# Side-chain replacements in a minibinder against an HTH tetR-type domain-containing protein

The starting design was a 73-residue, three-helix minibinder modelled against a bacterial HTH tetR-type domain-containing protein. All structures, and all judgments of whether a replacement strengthened, weakened or preserved binding, came from computation rather than measurement.

Target sequence: MKMFEKKAATRRSLINAAVTLFSDTGFDKTTMKQIARAGGVGDATVYKYFANKELILLAYFEQCAQDSIDQALASSDFSDFNLHEKMQLLIDLYIETLISEREFVLFCVDKFSNSPLFLLQDALKVQLLFRKVMFDFLSAAEDSGEIPEVPFKGPIANLLAEYVFAVLFFWCKDDSEEFSDTSQMLDLSLGIIVLLLQSGLLNKITEFGGFMFKAQLFNLMTNKSGLMSLLQSSKAGFAGLKL

Starting binder sequence: MSMYLRALAALWLDQKEGDPNATPEERERARREIRRQLERYLEELEEMAREGNFDPIDYAIVRAILRLDDELS

This is the structural model for those sequences.
């Protein structure tokens, strides 16, 4: 048995045990010691996996994301799916994985909205999982000729990863029967996204933008006041998008 | 610029203003933690770039923030 396979199984056991305890007795009342015992490890050993119980919340989303990616890739004929179908299936599976613990998910989203600094350190893991899979979906669509070569494919893949979280957020607020509003929003918005990628519009926009602003980007990297202005603008826009 | 980097940059700007109620040790701990997260993100950007998944915008901005953090420290 490989050591990292055993460690991964233990990590999963701890996450599942923690989520059960959080649901049954409440997040605040649950201790790391209780999680260790429920997960079958020693009290000190649990800290080798998670520094605190807040990090387990993010690990749950990461675990669900990885499971959803694995399930999508294992689907019959997945390689024959077009880009819209691949993204639709992945996001549907992620919501399906989260829906059995919806009340817990709503608690987590509220907590993340008010989260302290250290919770951001593990949010990257979930973002990177979706960015990597979206990058692969774009690459497959390029290779098949479904879409033209994607300019700035890394950043575009990241926008698609952020779109997943936007859909989740919409789903968290959805009170329609069987979440039909989420299903319709997802299908319509994916249709728009795929049309933009197919049209070559992004190629023209980035070609023009790259031509017009290349020197300004270099000045930004070397000019302290320019960088500070960009960061202040980004902060103001970010705060305005806050829920 | 990714939402993750926007959040880190916002925190970096906020810690430059400082919490007037925090001790010098607490302020320095916060600075080190934010810097550690920026450095980790840079490592992940470099790893993804080796796999062809490069983000030149976030890469340039993270490096610029780290350079400025050194100058302002």
């Amino acid at each position: 048995m490989k050591m990292f396979e055993k460690k991964a199984a233990t990590r999963r056991s701890l996450i599942n045990a923690a989520v059960t305890l959080f649901s049954d007795t409440g997040f605040d009342k649950t201790t790391m010691k209780q999680i260790a015992r429920a997960g079958g490890v020693g009290d000190a050993t649990v800290y080798k996996y998670f520094a605190n119980k807040e990090l387990i919340l993010l690990a749950y989303f990461e675990q669900c994301a990885q499971d959803s990616i694995d399930q999508a890739l294992a689907s019959s004929d997945f390689s024959d799916f077009n880009l819209h179908e691949k993204m639709q299936l992945l996001i549907d599976l992620y919501i399906e994985t989260l829906i059995s613990e919806r009340e817990f998910v709503l608690f987590c989203v509220d907590k993340f909205s008010n989260s302290p600094l250290f919770l951001l350190q593990d949010a990257l893991k979930v973002q990177l999982l979706f960015r990597k899979v979206m990058f692969d979906f774009l690459s497959a669509a390029e290779d098949s000729g479904e879409i033209p070569e994607v300019p700035f494919k890394g950043p575009i893949a990241n926008l698609l990863a952020e779109y997943v979280f936007a859909v989740l957020f919409f789903w968290c607020k959805d009170d329609s029967e069987e979440f039909s509003d989420t299903s319709q929003m997802l299908d319509l918005s994916l249709g728009i996204i795929v049309l933009l990628l197919q049209s070559g519009l992004l190629n023209k926009i980035t070609e023009f933008g790259g031509f017009m602003f290349k020197a300004q980007l270099f000045n930004l990297m070397t000019n302290k006041s320019g960088l500070m202005s960009l960061l202040q603008s980004s902060k103001a826009g970010f705060a305005g998008l806050k829920l | 610029m990714s939402m993750y980097l926007r959040a880190l940059a916002a925190l970096w700007l906020d810690q430059k203003e400082g919490d007037p109620n925090a001790t010098p040790e607490e302020r320095e701990r916060a600075r080190r933690e934010i810097r550690r997260q920026l450095e980790r993100y840079l490592e992940e950007l470099e790893e993804m770039a080796r796999e062809g998944n490069f983000d030149p915008i976030d890469y340039a901005i993270v490096r610029a923030i780290l350079r400025l953090d050194d100058e302002l420290s």

Binder helix 1 lay across the target's Leu117, Leu120, Leu124, Met228, Leu231 and Phe238. Helix 2 followed the target from Leu117 to Lys132, the next loop met target Arg131, and helix 3 covered a largely nonpolar stretch from target Met221 to Leu231. This design served as the first lead, and each candidate was made from and compared with the current lead.

## 1. Asn53 to Asp

Replacing binder Asn53 with Asp, in the loop before helix 3, was computed to be favorable. Asn53 had made a backbone hydrogen bond to target Arg131, whereas Asp53 formed a salt bridge with it and kept the contact with target Phe135. A second carboxylate near this arginine, joining binder Asp55, plausibly explained the gain. The candidate became the current lead.

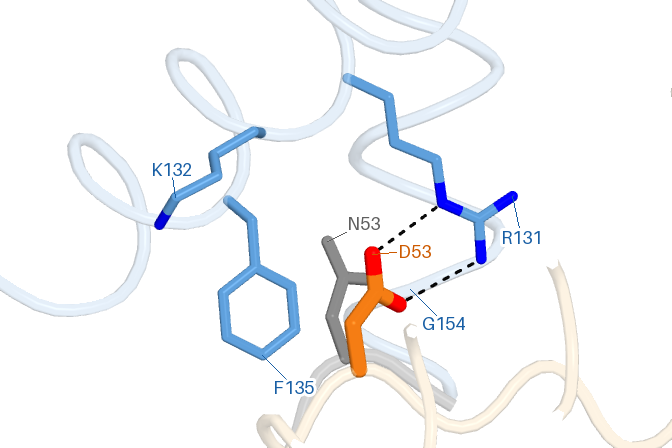
Binder Asn53 (old side chain, gray) to Asp (new, orange), with target Arg131, Lys132, Phe135 and Gly154 in blue. Throughout, dashed lines are the polar contacts of just the one model drawn; the description keeps to bonds found in a majority of the models.

## 2. Tyr4 to Leu

Changing Tyr4 to Leu in binder helix 1 was computed to be strongly unfavorable. The tyrosine had rested against target Leu120 and Leu124, and with leucine the binder could not be placed reliably. The broad ring may have filled this surface in a way a smaller, branched side chain could not. Tyr4 was retained.

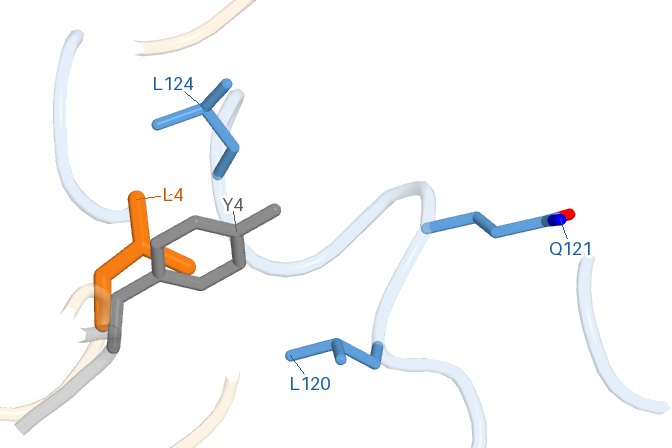
Tyr4 to Leu, with target Leu120, Gln121 and Leu124.

## 3. Glu51 to Trp

The replacement of Glu51 with Trp in binder helix 2 was computed to be favorable, and it was carried forward. The glutamate had no persistent target contact, while the tryptophan lay against target Lys132. An indole ring can cover the aliphatic stem of a lysine, which may have helped. Elsewhere, binder Glu17 gained a hydrogen bond to target Gln232.

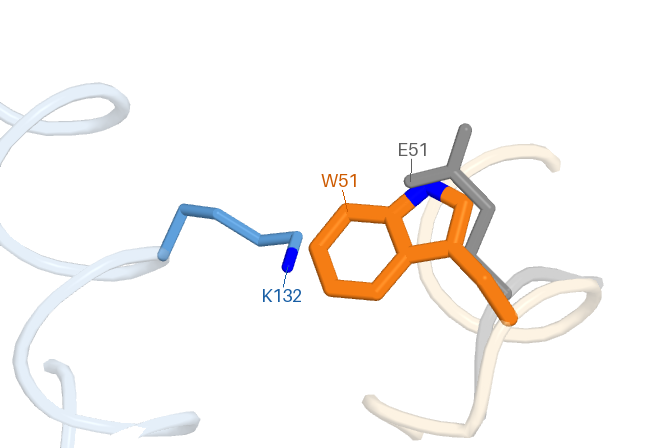
Glu51 to Trp, with target Lys132.

## 4. Met3 to Ile

For Met3 to Ile, in binder helix 1, the computed effect was unfavorable, and the current lead stood. Both residues made a backbone hydrogen bond to target Glu162 and touched Glu162 and Phe238, so their own contacts did not explain the difference. Nearby, binder Ala7 lost contact with target Leu120, perhaps because the β-branched isoleucine shifted the helix.

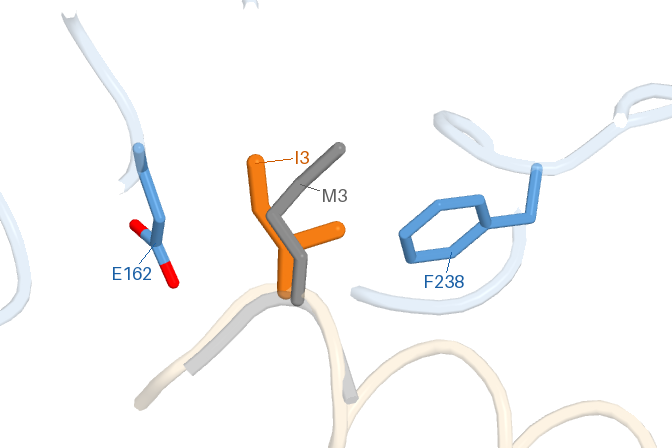
Met3 to Ile, with target Glu162 and Phe238.

## 5. Gln15 to Val and Lys16 to Val

Replacing both Gln15 and Lys16 with Val in binder helix 1 was computed to be favorable. Gln15 had only grazed target Leu243, whereas Val15 settled against it, a suitable nonpolar pairing. Neither residue at position 16 made steady contact with the target. The two effects could not be separated, and both valines entered the current lead.

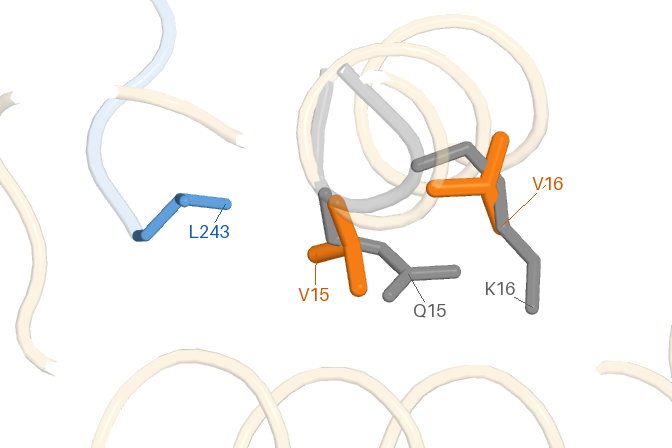
Gln15 to Val and Lys16 to Val, with target Leu243.

## 6. Ala10 to Asn and Gln37 to Ala

Together, Ala10 to Asn in binder helix 1 and Gln37 to Ala in helix 2 were computed to be unfavorable. Asn10 touched target Lys235, as alanine had. Ala37 contacted target Leu117 and Gln121 but could not make the glutamine's hydrogen bond to the Leu117 backbone. Binder Met3 and Ala7 also lost contact with target Phe238. Either replacement could have been responsible, and neither was kept.

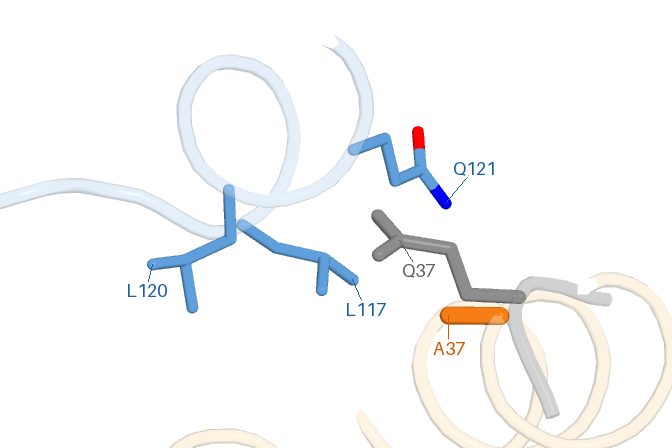
Gln37 to Ala, with target Leu117, Leu120 and Gln121.

## 7. Ala7 to Gln, Phe54 to Trp and Leu68 to Arg

This candidate combined Ala7 to Gln in binder helix 1, Phe54 to Trp in the loop and Leu68 to Arg in helix 3, and was computed to be favorable. Gln7 kept the contacts with target Leu120 and Phe238, and Trp54, like phenylalanine, only brushed target Gly154 and Pro155. Arg68 gave up target Met228 and put a positive charge near target Lys224, ordinarily a liability.

The gain may have arisen along helix 1, where Ala10 now met target Phe238, Asp14 hydrogen-bonded to the backbone of target Leu241, and Val15 traded target Leu243 for Leu241. No single replacement could be credited, and all three were carried forward.

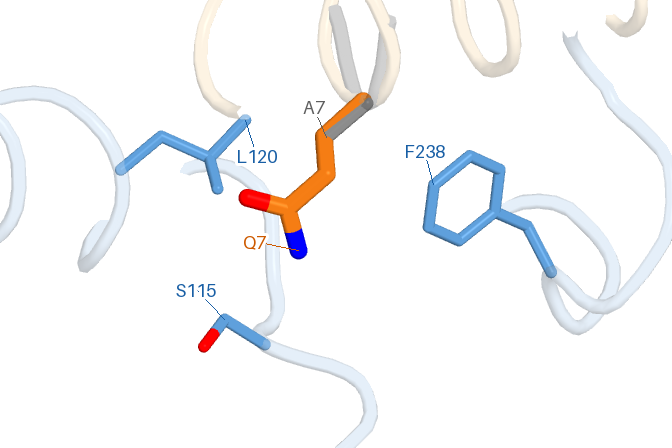
Ala7 to Gln, with target Ser115, Leu120 and Phe238.

## 8. Asp55 to Asn

A strongly unfavorable effect was computed for Asp55 to Asn in the binder loop. The aspartate had formed a salt bridge with target Arg131 and touched target Pro155, but the asparagine variant yielded no dependable model of the complex. Because the two side chains are close in size and shape, the lost charge was the likeliest cause. Asp55 stayed.

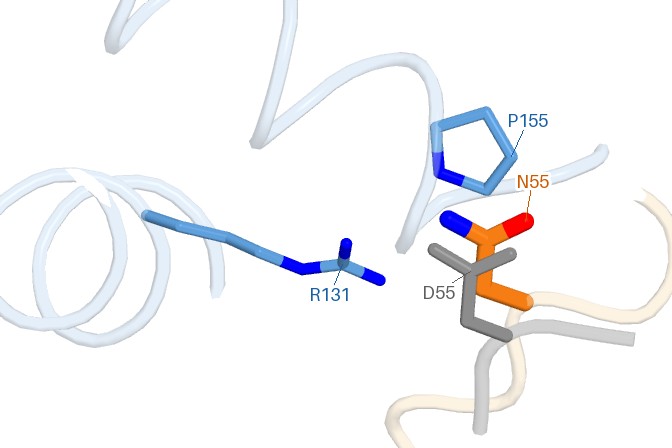
Asp55 to Asn, with target Arg131 and Pro155.

## 9. Asp14 to Trp

Exchanging Asp14 for Trp in binder helix 1 was computed to be unfavorable and was not adopted. The aspartate had paired with target Lys235 and hydrogen-bonded to the Leu241 backbone. Tryptophan lost both interactions, lying instead against target Phe238 and Gly240. Binder Glu17 took up a salt bridge with Lys235, but this and the aromatic contact apparently did not compensate.

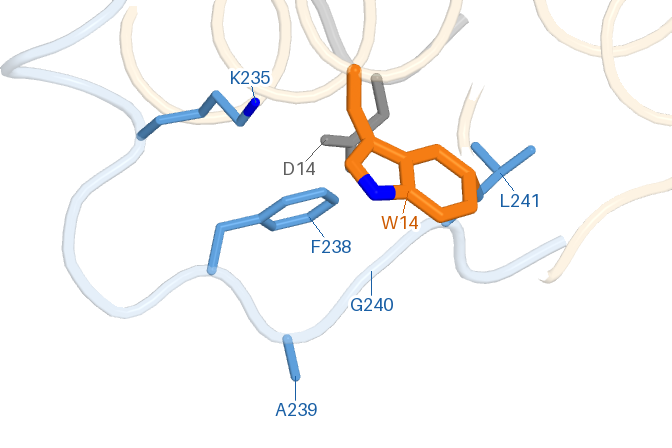
Asp14 to Trp, with target Lys235, Phe238, Ala239, Gly240 and Leu241.

## 10. Gln7 to Met

Gln7 to Met, in binder helix 1, was computed to be unfavorable, so the glutamine remained. Methionine kept the contacts with target Leu120 and Phe238 and also reached target Phe112. However, binder Asp14 lost its hydrogen bond to the target Leu241 backbone, and Val15 moved from Leu241 to Leu243. Rearrangement against this target loop may have outweighed the added nonpolar contact.

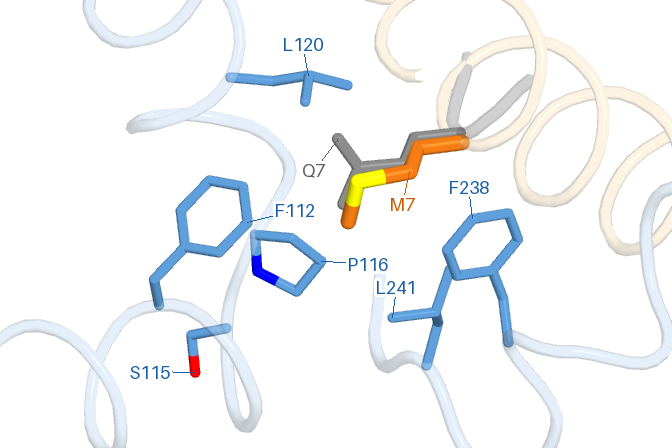
Gln7 to Met, with target Phe112, Ser115, Pro116, Leu120, Phe238 and Leu241.

## 11. Ser2 to Met

At the binder's N-terminus, replacing Ser2 with Met was computed to be unfavorable. Serine had been in marginal contact with target Asn158 and Glu162, while methionine reached target Leu124, Gln127, Leu128 and Asn158. The backbone hydrogen bond from binder Met3 to Glu162 disappeared, suggesting that the longer side chain displaced the start of the helix. The current lead was unchanged.

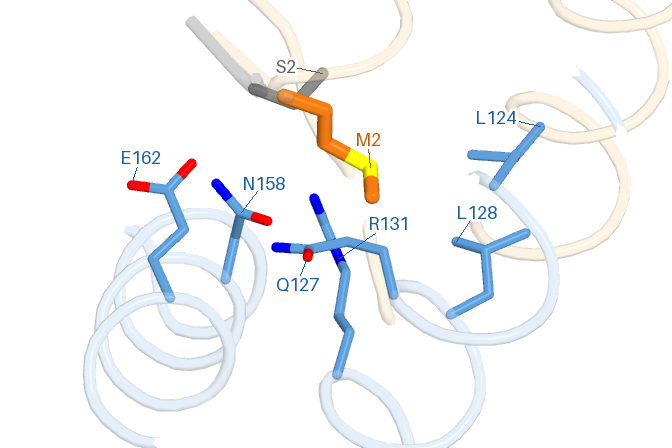
Ser2 to Met, with target Leu124, Gln127, Leu128, Arg131, Asn158 and Glu162.

## 12. Glu17 to Ile

Changing Glu17 to Ile in binder helix 1 was computed to be roughly neutral. The glutamate's hydrogen bond to target Gln232 gave way to a faint contact, while binder Gln7 gained a hydrogen bond to the backbone of target Ser113. The lost bond may have contributed little, or the new one may have offset it. Glu17 was kept.

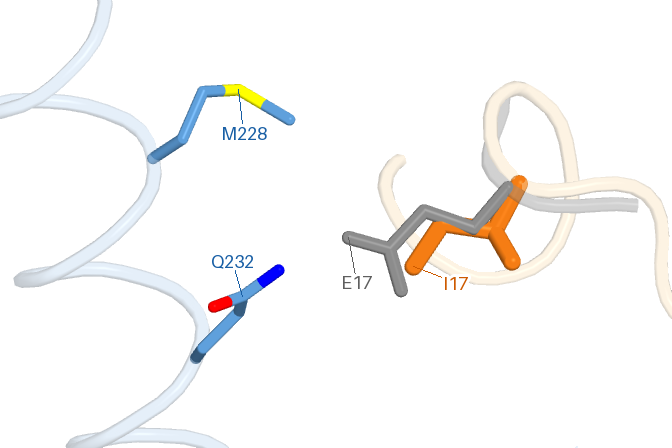
Glu17 to Ile, with target Met228 and Gln232.

## 13. Ala10 to Leu, Val15 to Ala and Glu33 to Tyr

The combination of Ala10 to Leu and Val15 to Ala in binder helix 1 with Glu33 to Tyr in helix 2 was computed to be strongly unfavorable. Leu10 kept target Lys235 but lost Phe238, and Ala15 no longer reached target Leu241. Tyr33 stayed against target Leu117 and added a hydrogen bond to its backbone.

Binder Met3 and Gln7 also lost Phe238, and Leu11 lost Leu241. Helix 1 thus appeared to have loosened its hold on the target's C-terminal loop, although no one replacement could be blamed. All were discarded.

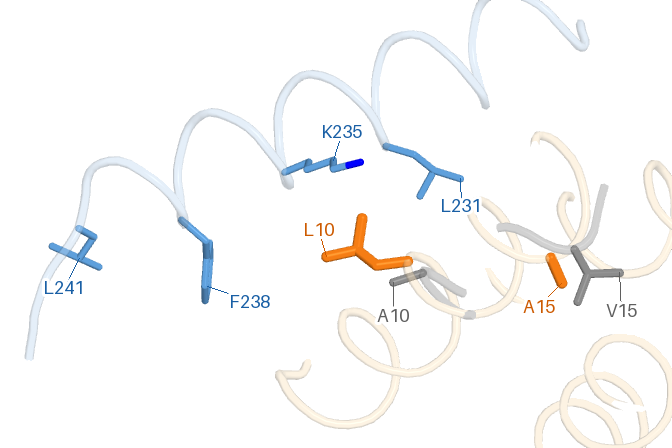
Ala10 to Leu and Val15 to Ala, with target Leu231, Lys235, Phe238 and Leu241.

## 14. Glu44 to Phe and Arg67 to Met

Pairing Glu44 to Phe in binder helix 2 with Arg67 to Met in helix 3 was computed to be strongly unfavorable, and the current lead stood. Phe44 contacted target Leu124 instead of Leu128, while position 67 only skimmed target Met221 in either form. Binder Ala10 and Leu11 lost target Phe238 and Leu241, respectively. The ring may have shifted the binder, but the contacts did not clearly explain so large a decline.

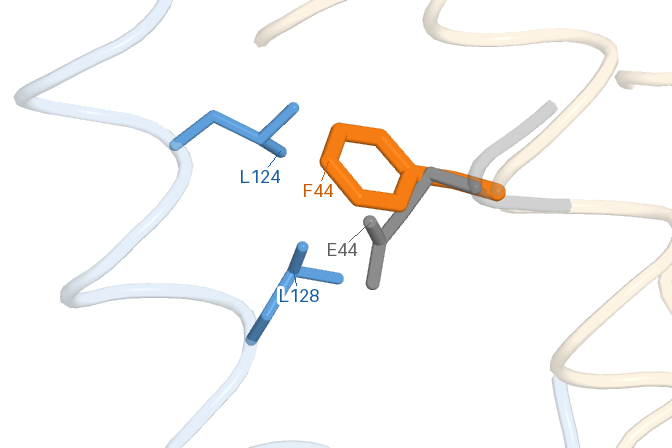
Glu44 to Phe, with target Leu124 and Leu128.

## 15. Asp55 to Ile

Replacing Asp55 with Ile in the binder loop was computed to be strongly unfavorable. Isoleucine could not form the salt bridge with target Arg131, and the binder's position again became uncertain. Since neither a polar nor a nonpolar uncharged residue had been tolerated, the carboxylate appeared to be what mattered. Asp55 was retained.

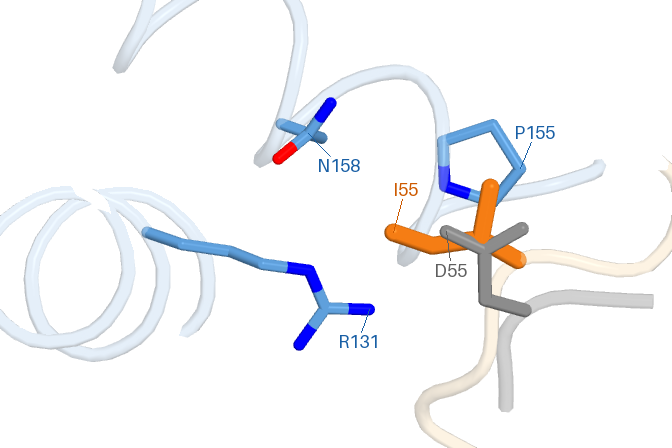
Asp55 to Ile, with target Arg131, Pro155 and Asn158.

## Final design and what the target favored

Candidate 7 was the best overall. It carried Gln7, Val15, Val16, Trp51, Asp53, Trp54 and Arg68, had a confidently modelled interface, and was predicted to bind far better than the starting design.

Final binder sequence: MSMYLRQLAALWLDVVEGDPNATPEERERARREIRRQLERYLEELEEMARWGDWDPIDYAIVRAILRRDDELS

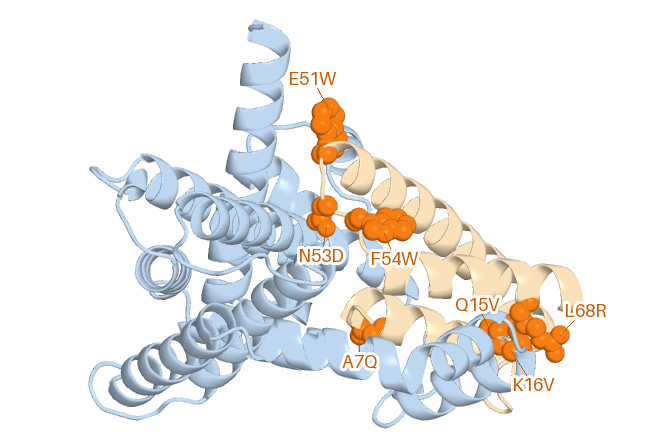
The final complex, with the target in pale blue, the binder in pale orange and side chains that differ from the start as orange spheres.

The predictions most clearly favored negative charge beside target Arg131, from binder Asp55 and Asp53, and the aromatic Tyr4 against target Leu120 and Leu124. They also preferred Asp14, which engaged target Lys235 and the Leu241 backbone. Binder Met3, Gln7 and Ala10 met target Phe238, while Leu11 and Val15 offered nonpolar surface to Leu241. Trp51 was favorable, although its contact with target Lys132 did not persist in the final model. Binder Trp12, Leu13, Ile61, Ala64 and Ile65 covered the target's Leu227 to Leu231 stretch with nonpolar side chains, but were never varied.

The predictions argued against neutralizing binder position 55, replacing the ring at 4 with leucine, or placing isoleucine at 3. Larger residues at 10 and loss of the Gln37 hydrogen bond were suspect, though tested only in combinations. Added nonpolar contact at positions 2, 7 and 14 was disfavored, in each case alongside the loss of an existing hydrogen bond or salt bridge.